Side-chain chemistry at an antibody interface with a DUF1653 domain-containing protein

The site on this DUF1653 domain-containing protein asks a binder to satisfy several kinds of chemistry at once. Its strands and loops mix lysines and arginines with acidic, aromatic and aliphatic residues. An antibody Fv must cover the nonpolar surface, accommodate charges of both signs, and replace the hydrogen bonds that polar groups lose when water is displaced. All structures and binding effects described here are predicted by computation, and none is measured in a laboratory.

Target sequence: MREIKIGGKYKHYKGNLYEVIMVARDSDNPKRELVVYRGLYDSPEFGKNPVWVRSKEDFLAKVTEDGKTFFKFEEVMRKTE

Starting Fv: VH: QVQLVQSGAEVKKPGSSVKVSCKASGGTFNGYENSWVRQAPGQGLEWMGWIVTQIDSTNYAQKFQGRVIITADESSNTAYMELNSLKSEDTAVYYCAKFLPGPEHPSSKESDEQLVIWGQGTMVTVSS VL: DIVLTQTPLSLPVSLGDQASISCRSSQSFLDIKGPTYHHWYLQKPGQSPKLLIYKVSNRASGVPDRFSGSGSGTDFTLKISRVEAEDLGVYFCSQYLILEYWTFGAGTKLELK

The predicted pose of the binder on its target:
């Protein structure tokens, strides 16, 4: 199982970039972890760097598209220059 | 509607350098990747590299590694491509291209057509 | 790096002809990790390339239904059922992996006989 890096940057498979802010616990079900993350984009509807939440399991999940399976969110590593 | 406007044509001597600018204007600008692609006369398209300032990262095609420097100034919405040690075979039209972001809502079921906006191109001629 | 080989490089046609353009990848798209997109572009003289087909077979907005794309693995095809004058130009296949690489075939010039 992959680790979520707080402050890590992730690409969503549809092309947007995100940064993980924190991982929280659902107070009604504390074993359920929630990833709080922000978009690295400006949204006319949702403002600058909108903040989102989803379950840790969903954040780490894979998707299947066109016969290929890959991560919904994949960490983007800074390339050495 | 976002538009990419590039700097004007240049004539250069072998061994020199060129720096082409690409300014984004108009509409809501949310692109994440700025790529540079060149096209020699009568030839195909050749990707040179990209910059993504959101992750402080660049990536260059192996052919151009060591000769190309891609930078960006987010405050002016301008990207730059510098190509050093010019040779006659570097004569080409240089395009900037900007990838628009995916759907703003991360759970959107909308089409994931990856839209690219191209600049008008900058002719760089390298001649003795 | 991935190499895309287009054939033919020149395709002379008469208006109304069917045209078929092939693009072969040096690596199967099924073997490439992550979302990889096979696209077709049309470039007319003096213009920037325009997206024609995205993700193998989907027509971009405003593209007539006489254009179709197909393929899988290493082999991809663009077909035009009835060539019109506005279709003349150079067709490029490409492969794009988000935040990794962007590569193009050498192009196929669709031109009148």
């Amino acid at each position: 199982m992959r680790e979520i890096k707080i402050g890590g940057k992730y690409k969503h498979y549809k092309g947007n970039l995100y940064e993980v802010i924190m991982v929280a616990r659902d107070s009604d079900n504390p074993k359920r972890e929630l990833v709080v993350y922000r978009g690295l984009y400006d949204s006319p509807e949702f403002g600058k760097n909108p903040v989102w939440v989803r379950s840790k399991e969903d954040f780490l999940a894979k998707v299947t598209e066109d016969g290929k399976t890959f991560f919904k969110f994949e960490e983007v590593m800074r390339k050495t220059e | 509607q976002v538009q990419l406007v590039q700097s004007g044509a240049e004539v250069k001597k072998p061994g020199s350098s060129v720096k082409v600018s690409c300014k984004a204007s108009g509409g809501t600008f949310n692109g994440y990747e700025n790529s540079w692609v060149r096209q020699a006369p009568g030839q195909g398209l050749e990707w040179m590299g990209w910059i993504v300032t959101q992750i402080d990262s660049t990536n260059y095609a192996q052919k151009f590694q060591g000769r190309v420097i891609i930078t960006a100034d987010e405050s002016s919405n301008t990207a730059y491509m510098e190509l050093n040690s010019l040779k006659s075979e570097d004569t080409a039209v240089y395009y900037c291209a900007k990838f628009l972001p995916g759907p703003e809502h991360p759970s959107s079921k909308e089409s994931d057509e990856q839209l690219v906006i191209w600049g008008q191109g900058t002719m760089v001629t390298v001649s003795s | 790096d991935i190499v895309l080989t287009q054939t033919p490089l020149s395709l002379p046609v008469s208006l109304g002809d069917q045209a078929s353009i092939s693009c072969r990848s040096s690596q199967s798209f099924l073997d490439i990790k992550g979302p990889t997109y096979h696209h077709w572009y049309l470039q007319k003289p003096g213009q920037s390339p325009k997206l024609l087909i995205y993700k193998v077979s989907n027509r971009a907005s405003g593209v007539p239904d006489r254009f179709s794309g197909s393929g899988s693995g290493t082999d991809f095809t663009l077909k035009i059922s009835r060539v019109e004058a506005e279709d003349l130009g150079v067709y490029f296949c490409s492969q794009y992996l988000i935040l990794e690489y962007w590569t193009f075939g050498a192009g196929t010039k669709l031109e009148l006989k």

Binder residues carry the prefix HC (heavy chain) or LC (light chain), and residues without a prefix belong to the target. Numbering is sequential along each chain and follows no antibody scheme. Each mutant is made from, and compared with, the working design, meaning the best design so far.

1. HC K109M replaces a CDR-H3 lysine that has no stable contact with the target. The predicted effect is neutral, and the mutation is not kept. Methionine also finds no partner, so the charge here seems to matter little. Elsewhere, HC S57 comes to rest against K79.

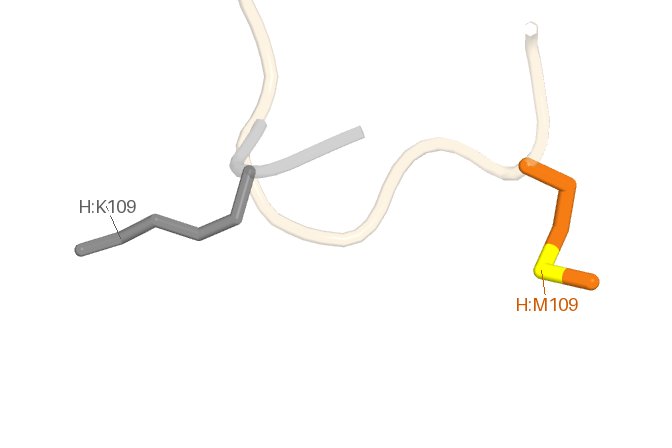
HC K109M, with the old binder overlaid on the new pose, the old side chain gray and the new one orange; target residues, blue in the close-ups, are here too distant to be drawn. Throughout, dashed lines are the polar contacts of just the one model drawn; only those that persist from model to model count as bonds in the text.

2. LC Y37S shortens a CDR-L1 tyrosine that hydrogen-bonds to the backbone of Y13. Affinity is expected to stay about the same, and tyrosine is retained. Serine makes no lasting contact, which suggests that the original bond is worth little more than the bonds to water it replaces.

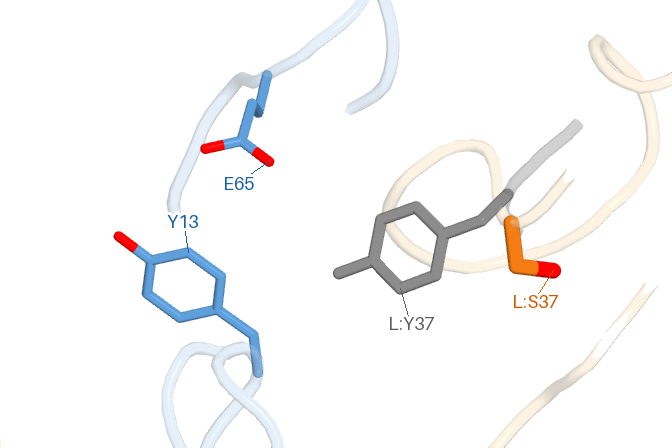
LC Y37S, with target residues Y13 and E65.

3. HC T28L places leucine in CDR-H1, where threonine has no consistent partner. The predicted effect is negligible, so the working design stands. Leucine lies against D42 and LC L30 meets K68, but HC E104 loses its backbone hydrogen bond to Y41 and its packing with S43. The gains and losses may cancel.

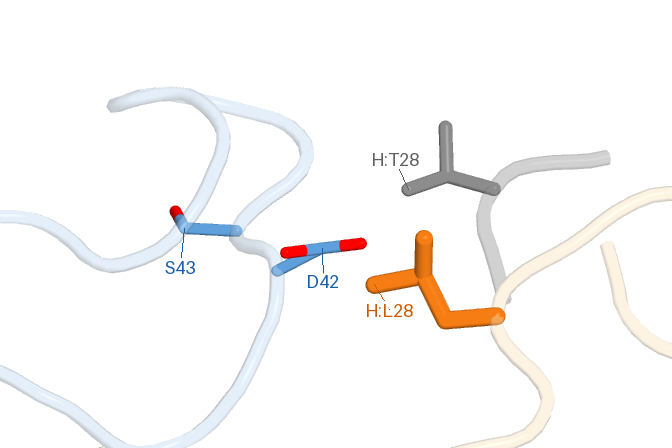
HC T28L beside D42 and S43, with the old binder overlaid on the new pose.

4. LC L99V trims a CDR-L3 leucine that rests against K11 and V76. Little change in affinity is predicted, and leucine stays. Valine only grazes L17, while HC P101 gains contact with Y41. In this background, the rest of the interface appears able to absorb the lost packing.

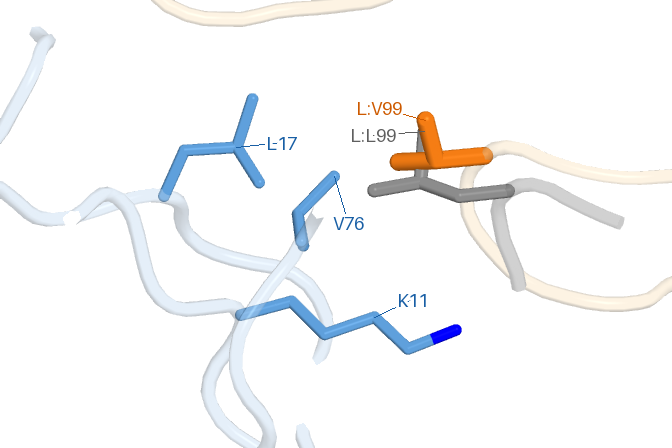
LC L99V, with target residues K11, L17 and V76.

5. LC T36K substitutes lysine for a CDR-L1 threonine that hydrogen-bonds to K68. The predicted effect is negative, and the mutation is discarded. The new residue bonds to K68 through its backbone. In the other chain, HC P103 loses its hydrogen bond to N16, and HC E104 those to Y41 and S43. A long cation beside K68 may be repelled and shift the whole Fv.

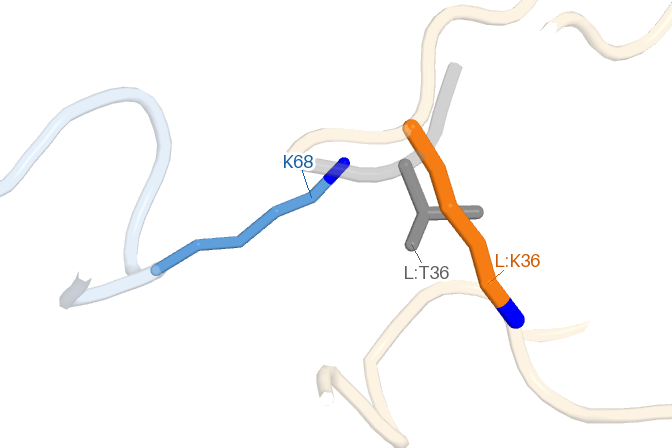
LC T36K, with target residue K68.

6. LC K55R exchanges one cation for another in CDR-L2, where lysine forms a salt bridge with E65. Predicted affinity is essentially unchanged, and lysine is kept. Arginine holds no regular contact with the target. The bridge therefore seems to contribute little, as is common for ion pairs exposed to water.

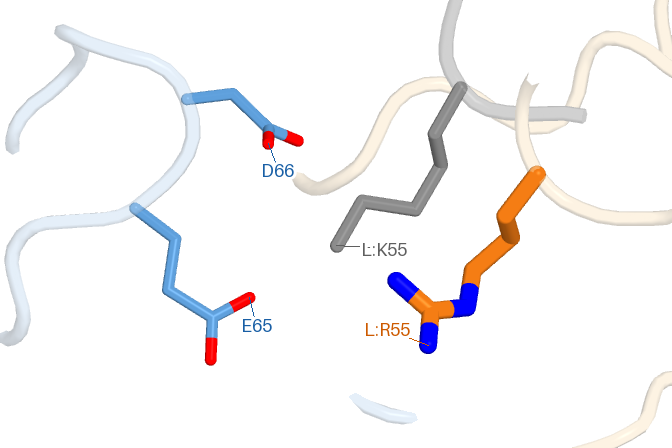
LC K55R, with target residues E65 and D66.

7. LC F29L puts an aliphatic side chain in place of a CDR-L1 phenylalanine whose backbone hydrogen-bonds to K68. The mutation is expected to enhance affinity and enters the working design. The bond to K68 persists, the backbone of LC T36 gains one to D66, and HC P101 meets N16, although HC I55 leaves K9. Leucine's own contacts do not explain the gain; its smaller size may let the loop settle more favorably.

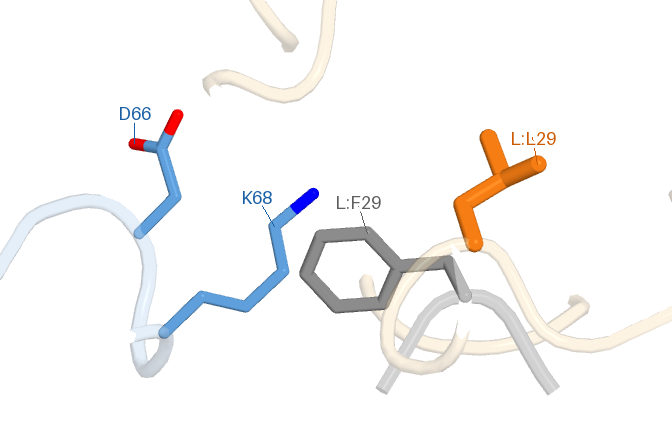
LC F29L, with target residues D66 and K68.

8. HC E104D removes a methylene from a CDR-H3 glutamate that lies against Y41 and S43, bonding to the former through its backbone and the latter through its side chain. The predicted effect is positive, and the mutation is carried forward. Aspartate hydrogen-bonds to H12, N16 and Y18 and nestles among these residues and K14. HC Q54 also gains a bond to the backbone of L40, while HC P106 leaves W52. Since the charge is unchanged, the benefit plausibly comes from the better fit of a shorter polar side chain.

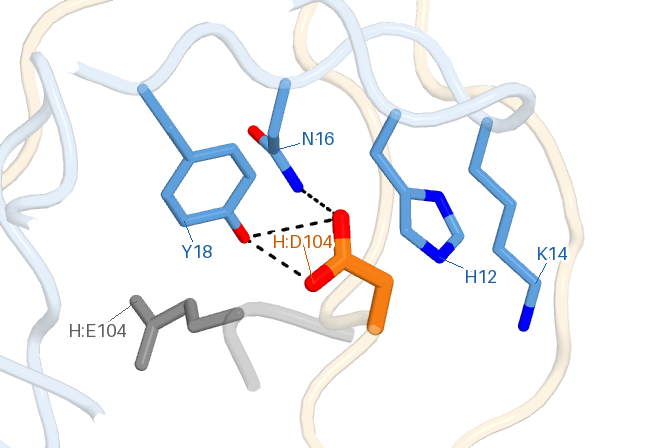
HC E104D among H12, K14, N16 and Y18, with the old binder overlaid on the new pose.

9. LC L99V is now made in the updated working design, where leucine still touches K11 and V76. It is expected to reduce affinity and is rejected. Valine has no stable contact, and other interactions lapse: HC Q54 with the L40 backbone, HC D104 packing with Y18, and LC P35 with E65. The contrast with mutant 4 suggests that the value of leucine's reach depends on how the other loops sit.

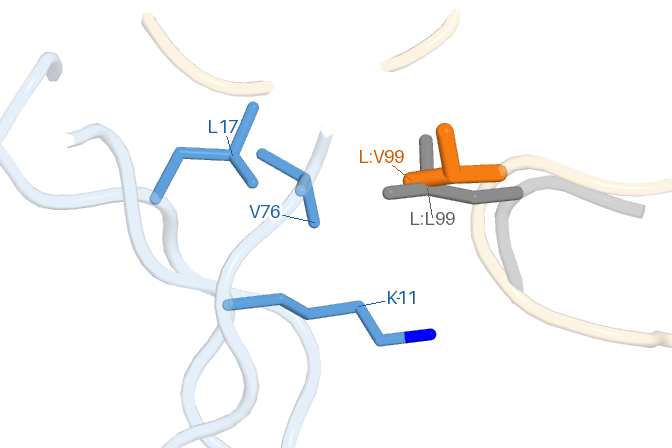
LC L99V, shown with K11, L17 and V76 of the target.

10. HC I55L moves the branch point of a CDR-H2 side chain that contacts V76. The predicted effect is neutral, and isoleucine remains. Leucine reaches K9 and L17 as well as V76, and HC D112 is no longer near the like charge of E65. These changes look favorable, so the contacts leave the lack of benefit unexplained.

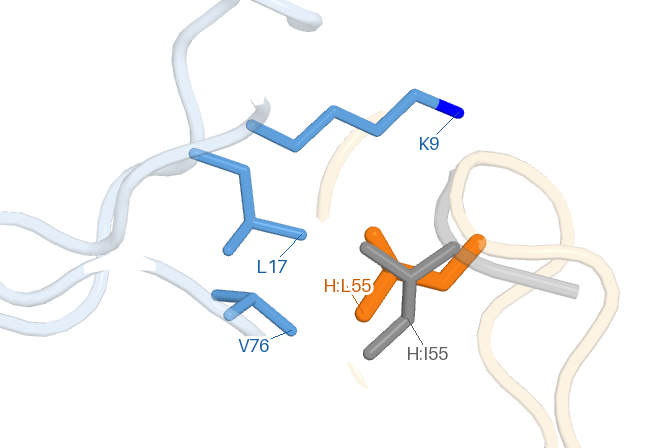
HC I55L, with target residues K9, L17 and V76.

11. HC F99R introduces arginine at the start of CDR-H3, where phenylalanine has no persistent target contact. It is expected to enhance affinity and joins the working design. Arginine lies against G15 and hydrogen-bonds to its backbone. HC N30 and HC Y32 gain bonds to the backbones of D42 and L40 respectively, and HC P101 trades G15 for Y41. The bonds from HC Q54 to L40 and from HC D104 to H12 are lost. A long hydrogen-bond donor probably puts an idle position to use and may help seat CDR-H1.

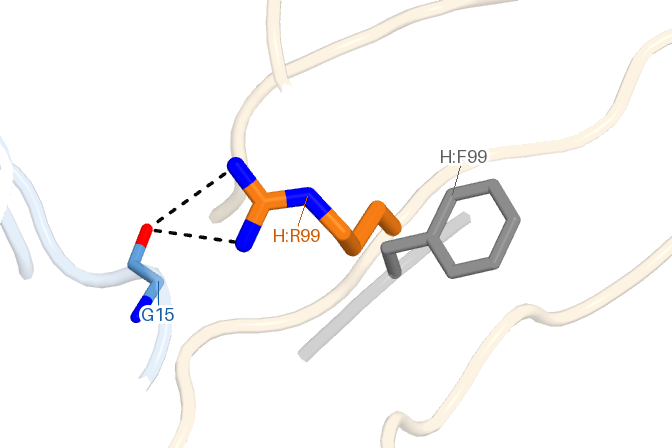
HC F99R, with target residue G15.

12. HC Y32F removes the hydroxyl from a CDR-H1 tyrosine that covers N16 and L17 and hydrogen-bonds to the backbones of L17 and L40. No appreciable change in affinity is predicted, and tyrosine is kept. Phenylalanine forfeits those bonds but still covers N16 and L17 and adds Y41. HC Q54 regains its bond to L40, and HC I55 its contact with K9. The hydroxyl thus appears replaceable.

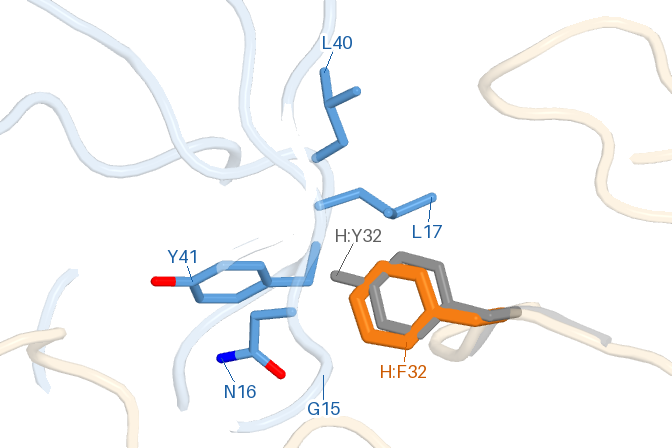
HC Y32F, with target residues G15, N16, L17, L40 and Y41.

13. LC I32Q puts a polar side chain on a CDR-L1 residue whose backbone hydrogen-bonds to K68. The predicted effect is neutral, leaving the working design as it is. Glutamine preserves the same bond, as might be expected where only the main chain engages the target.

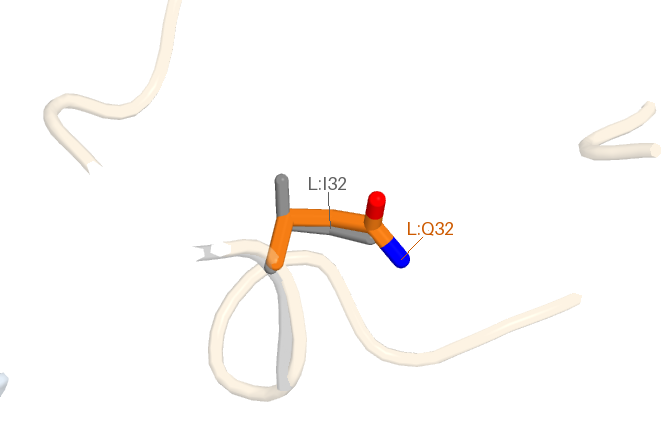
LC I32Q, with no target residue near enough to be drawn.

14. HC D56Y replaces a CDR-H2 aspartate that lies against R78 and bonds to it through the backbone. Affinity is expected to remain similar, and the mutation is not adopted. Tyrosine keeps the packing without the hydrogen bond. Aromatic contact with arginine may compensate, or this position may simply contribute little.

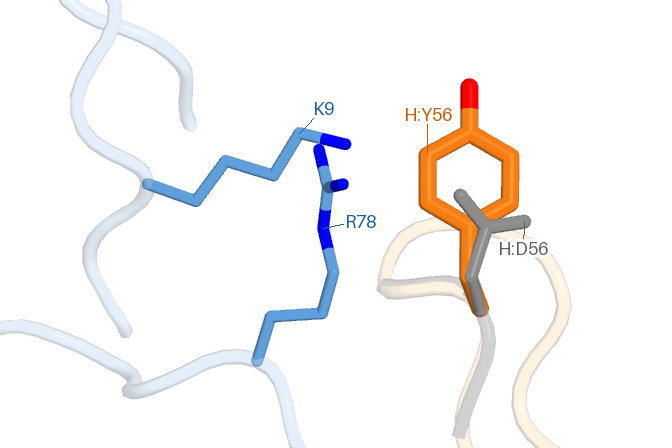
HC D56Y, with target residues K9 and R78.

15. HC D104T removes the charge from the CDR-H3 aspartate, which in the current working design hydrogen-bonds to S43 and rests against F46 and W52. The predicted effect is neutral, and aspartate stays. Threonine touches Y41 and S43, bonding to S43 and, through its backbone, to Y41. HC P106 engages H12 and Y18, and HC I55 meets K9, while HC R99 loses its packing with G15. A short polar residue seems sufficient here, even uncharged. Threonine's partners match those of the original glutamate, so local contacts alone cannot account for the preferences at this position.

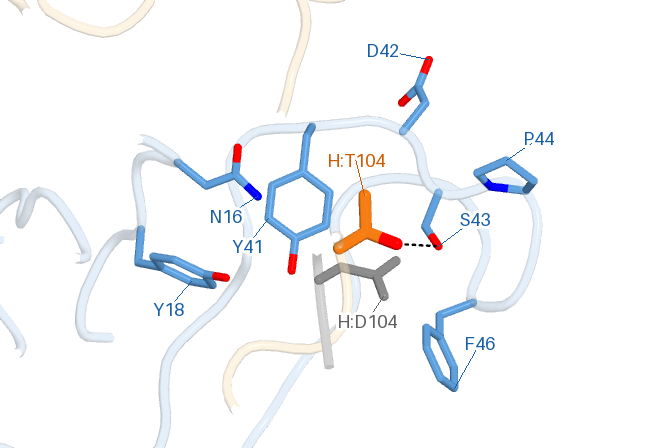
HC D104T, with target residues including Y18, Y41, S43 and F46.

16. HC Y32L substitutes leucine for the tyrosine that spans N16 and L17 and bonds to the L17 and L40 backbones. The predicted effect is negative, so tyrosine is retained. Leucine reaches only L17, HC N30 lets go of D42, and LC L30 leaves K68. New contacts of HC I55 with K9, HC Q114 with the K14 backbone and LC K33 with E74 do not make up the difference. Because phenylalanine is tolerated, loss of the broad aromatic ring is the likely cause.

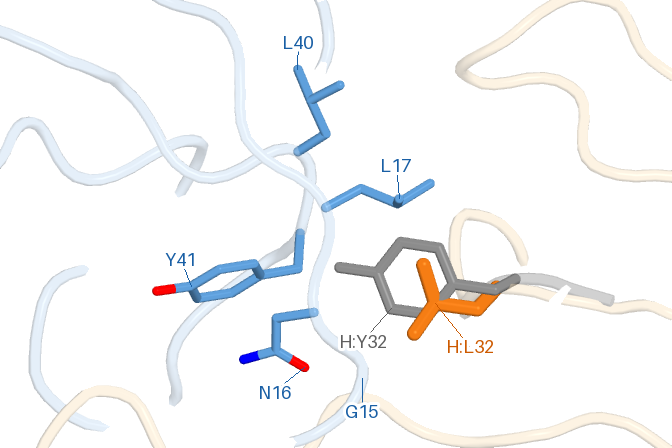
HC Y32L, with target residues G15, N16, L17, L40 and Y41.

17. HC G102I adds a branched side chain to a CDR-H3 glycine whose backbone hydrogen-bonds to N16. Predicted affinity is about the same, and glycine remains. Isoleucine keeps the bond while its neighbors rearrange: HC P103 loses its bond to N16, and HC D104 exchanges S43 and W52 for Y18. The loop appears to have alternative arrangements of similar worth.

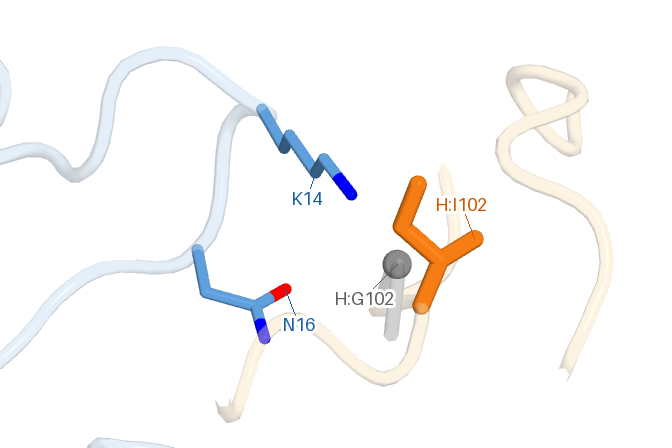
HC G102I, with target residues K14 and N16.

The best design combines HC F99R/E104D with LC F29L. Its predicted effect relative to the starting Fv is strongly positive, and its interface is modelled with confidence.

Final Fv: VH: QVQLVQSGAEVKKPGSSVKVSCKASGGTFNGYENSWVRQAPGQGLEWMGWIVTQIDSTNYAQKFQGRVIITADESSNTAYMELNSLKSEDTAVYYCAKRLPGPDHPSSKESDEQLVIWGQGTMVTVSS VL: DIVLTQTPLSLPVSLGDQASISCRSSQSLLDIKGPTYHHWYLQKPGQSPKLLIYKVSNRASGVPDRFSGSGSGTDFTLKISRVEAEDLGVYFCSQYLILEYWTFGAGTKLELK

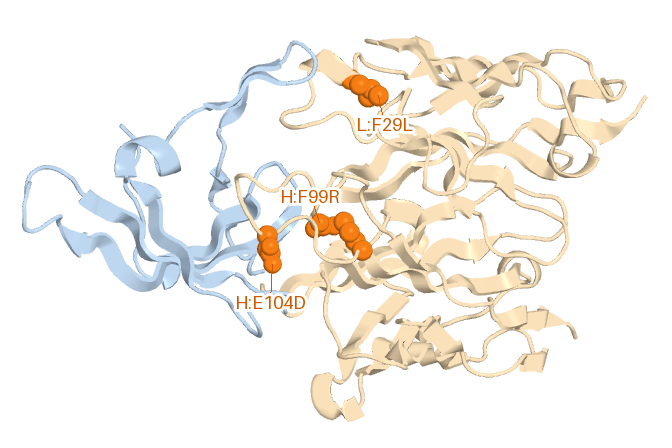
The final complex, with the target pale blue, the binder pale orange and the side chains that differ from the start shown as orange spheres.

The predictions favor a binder that hydrogen-bonds to the target's backbone around G15 to L17 and L40 to D42, while CDR-L1 holds K68 largely through its own main chain. In CDR-H3, they favor arginine at HC 99 to reach G15, and a short polar residue, aspartate or threonine, at HC 104. HC 32 calls for an aromatic ring over N16 and L17, with or without a hydroxyl. In the light chain, leucine is preferred to phenylalanine at LC 29, the small polar threonine suits LC 36, and leucine at LC 99 provides the reach to K11 and V76.

The changes to avoid, on the same computed evidence, are lysine at LC 36 beside K68, loss of the ring at HC 32, and shortening LC 99 to valine, which is tolerated in one background but costly in another. Extra nonpolar contact at HC 28 or HC 55 brings no predicted gain, and losing the polar contact of either LC Y37 or LC K55 brings no clear penalty. A contact in the model is therefore best judged together with the response of the whole interface.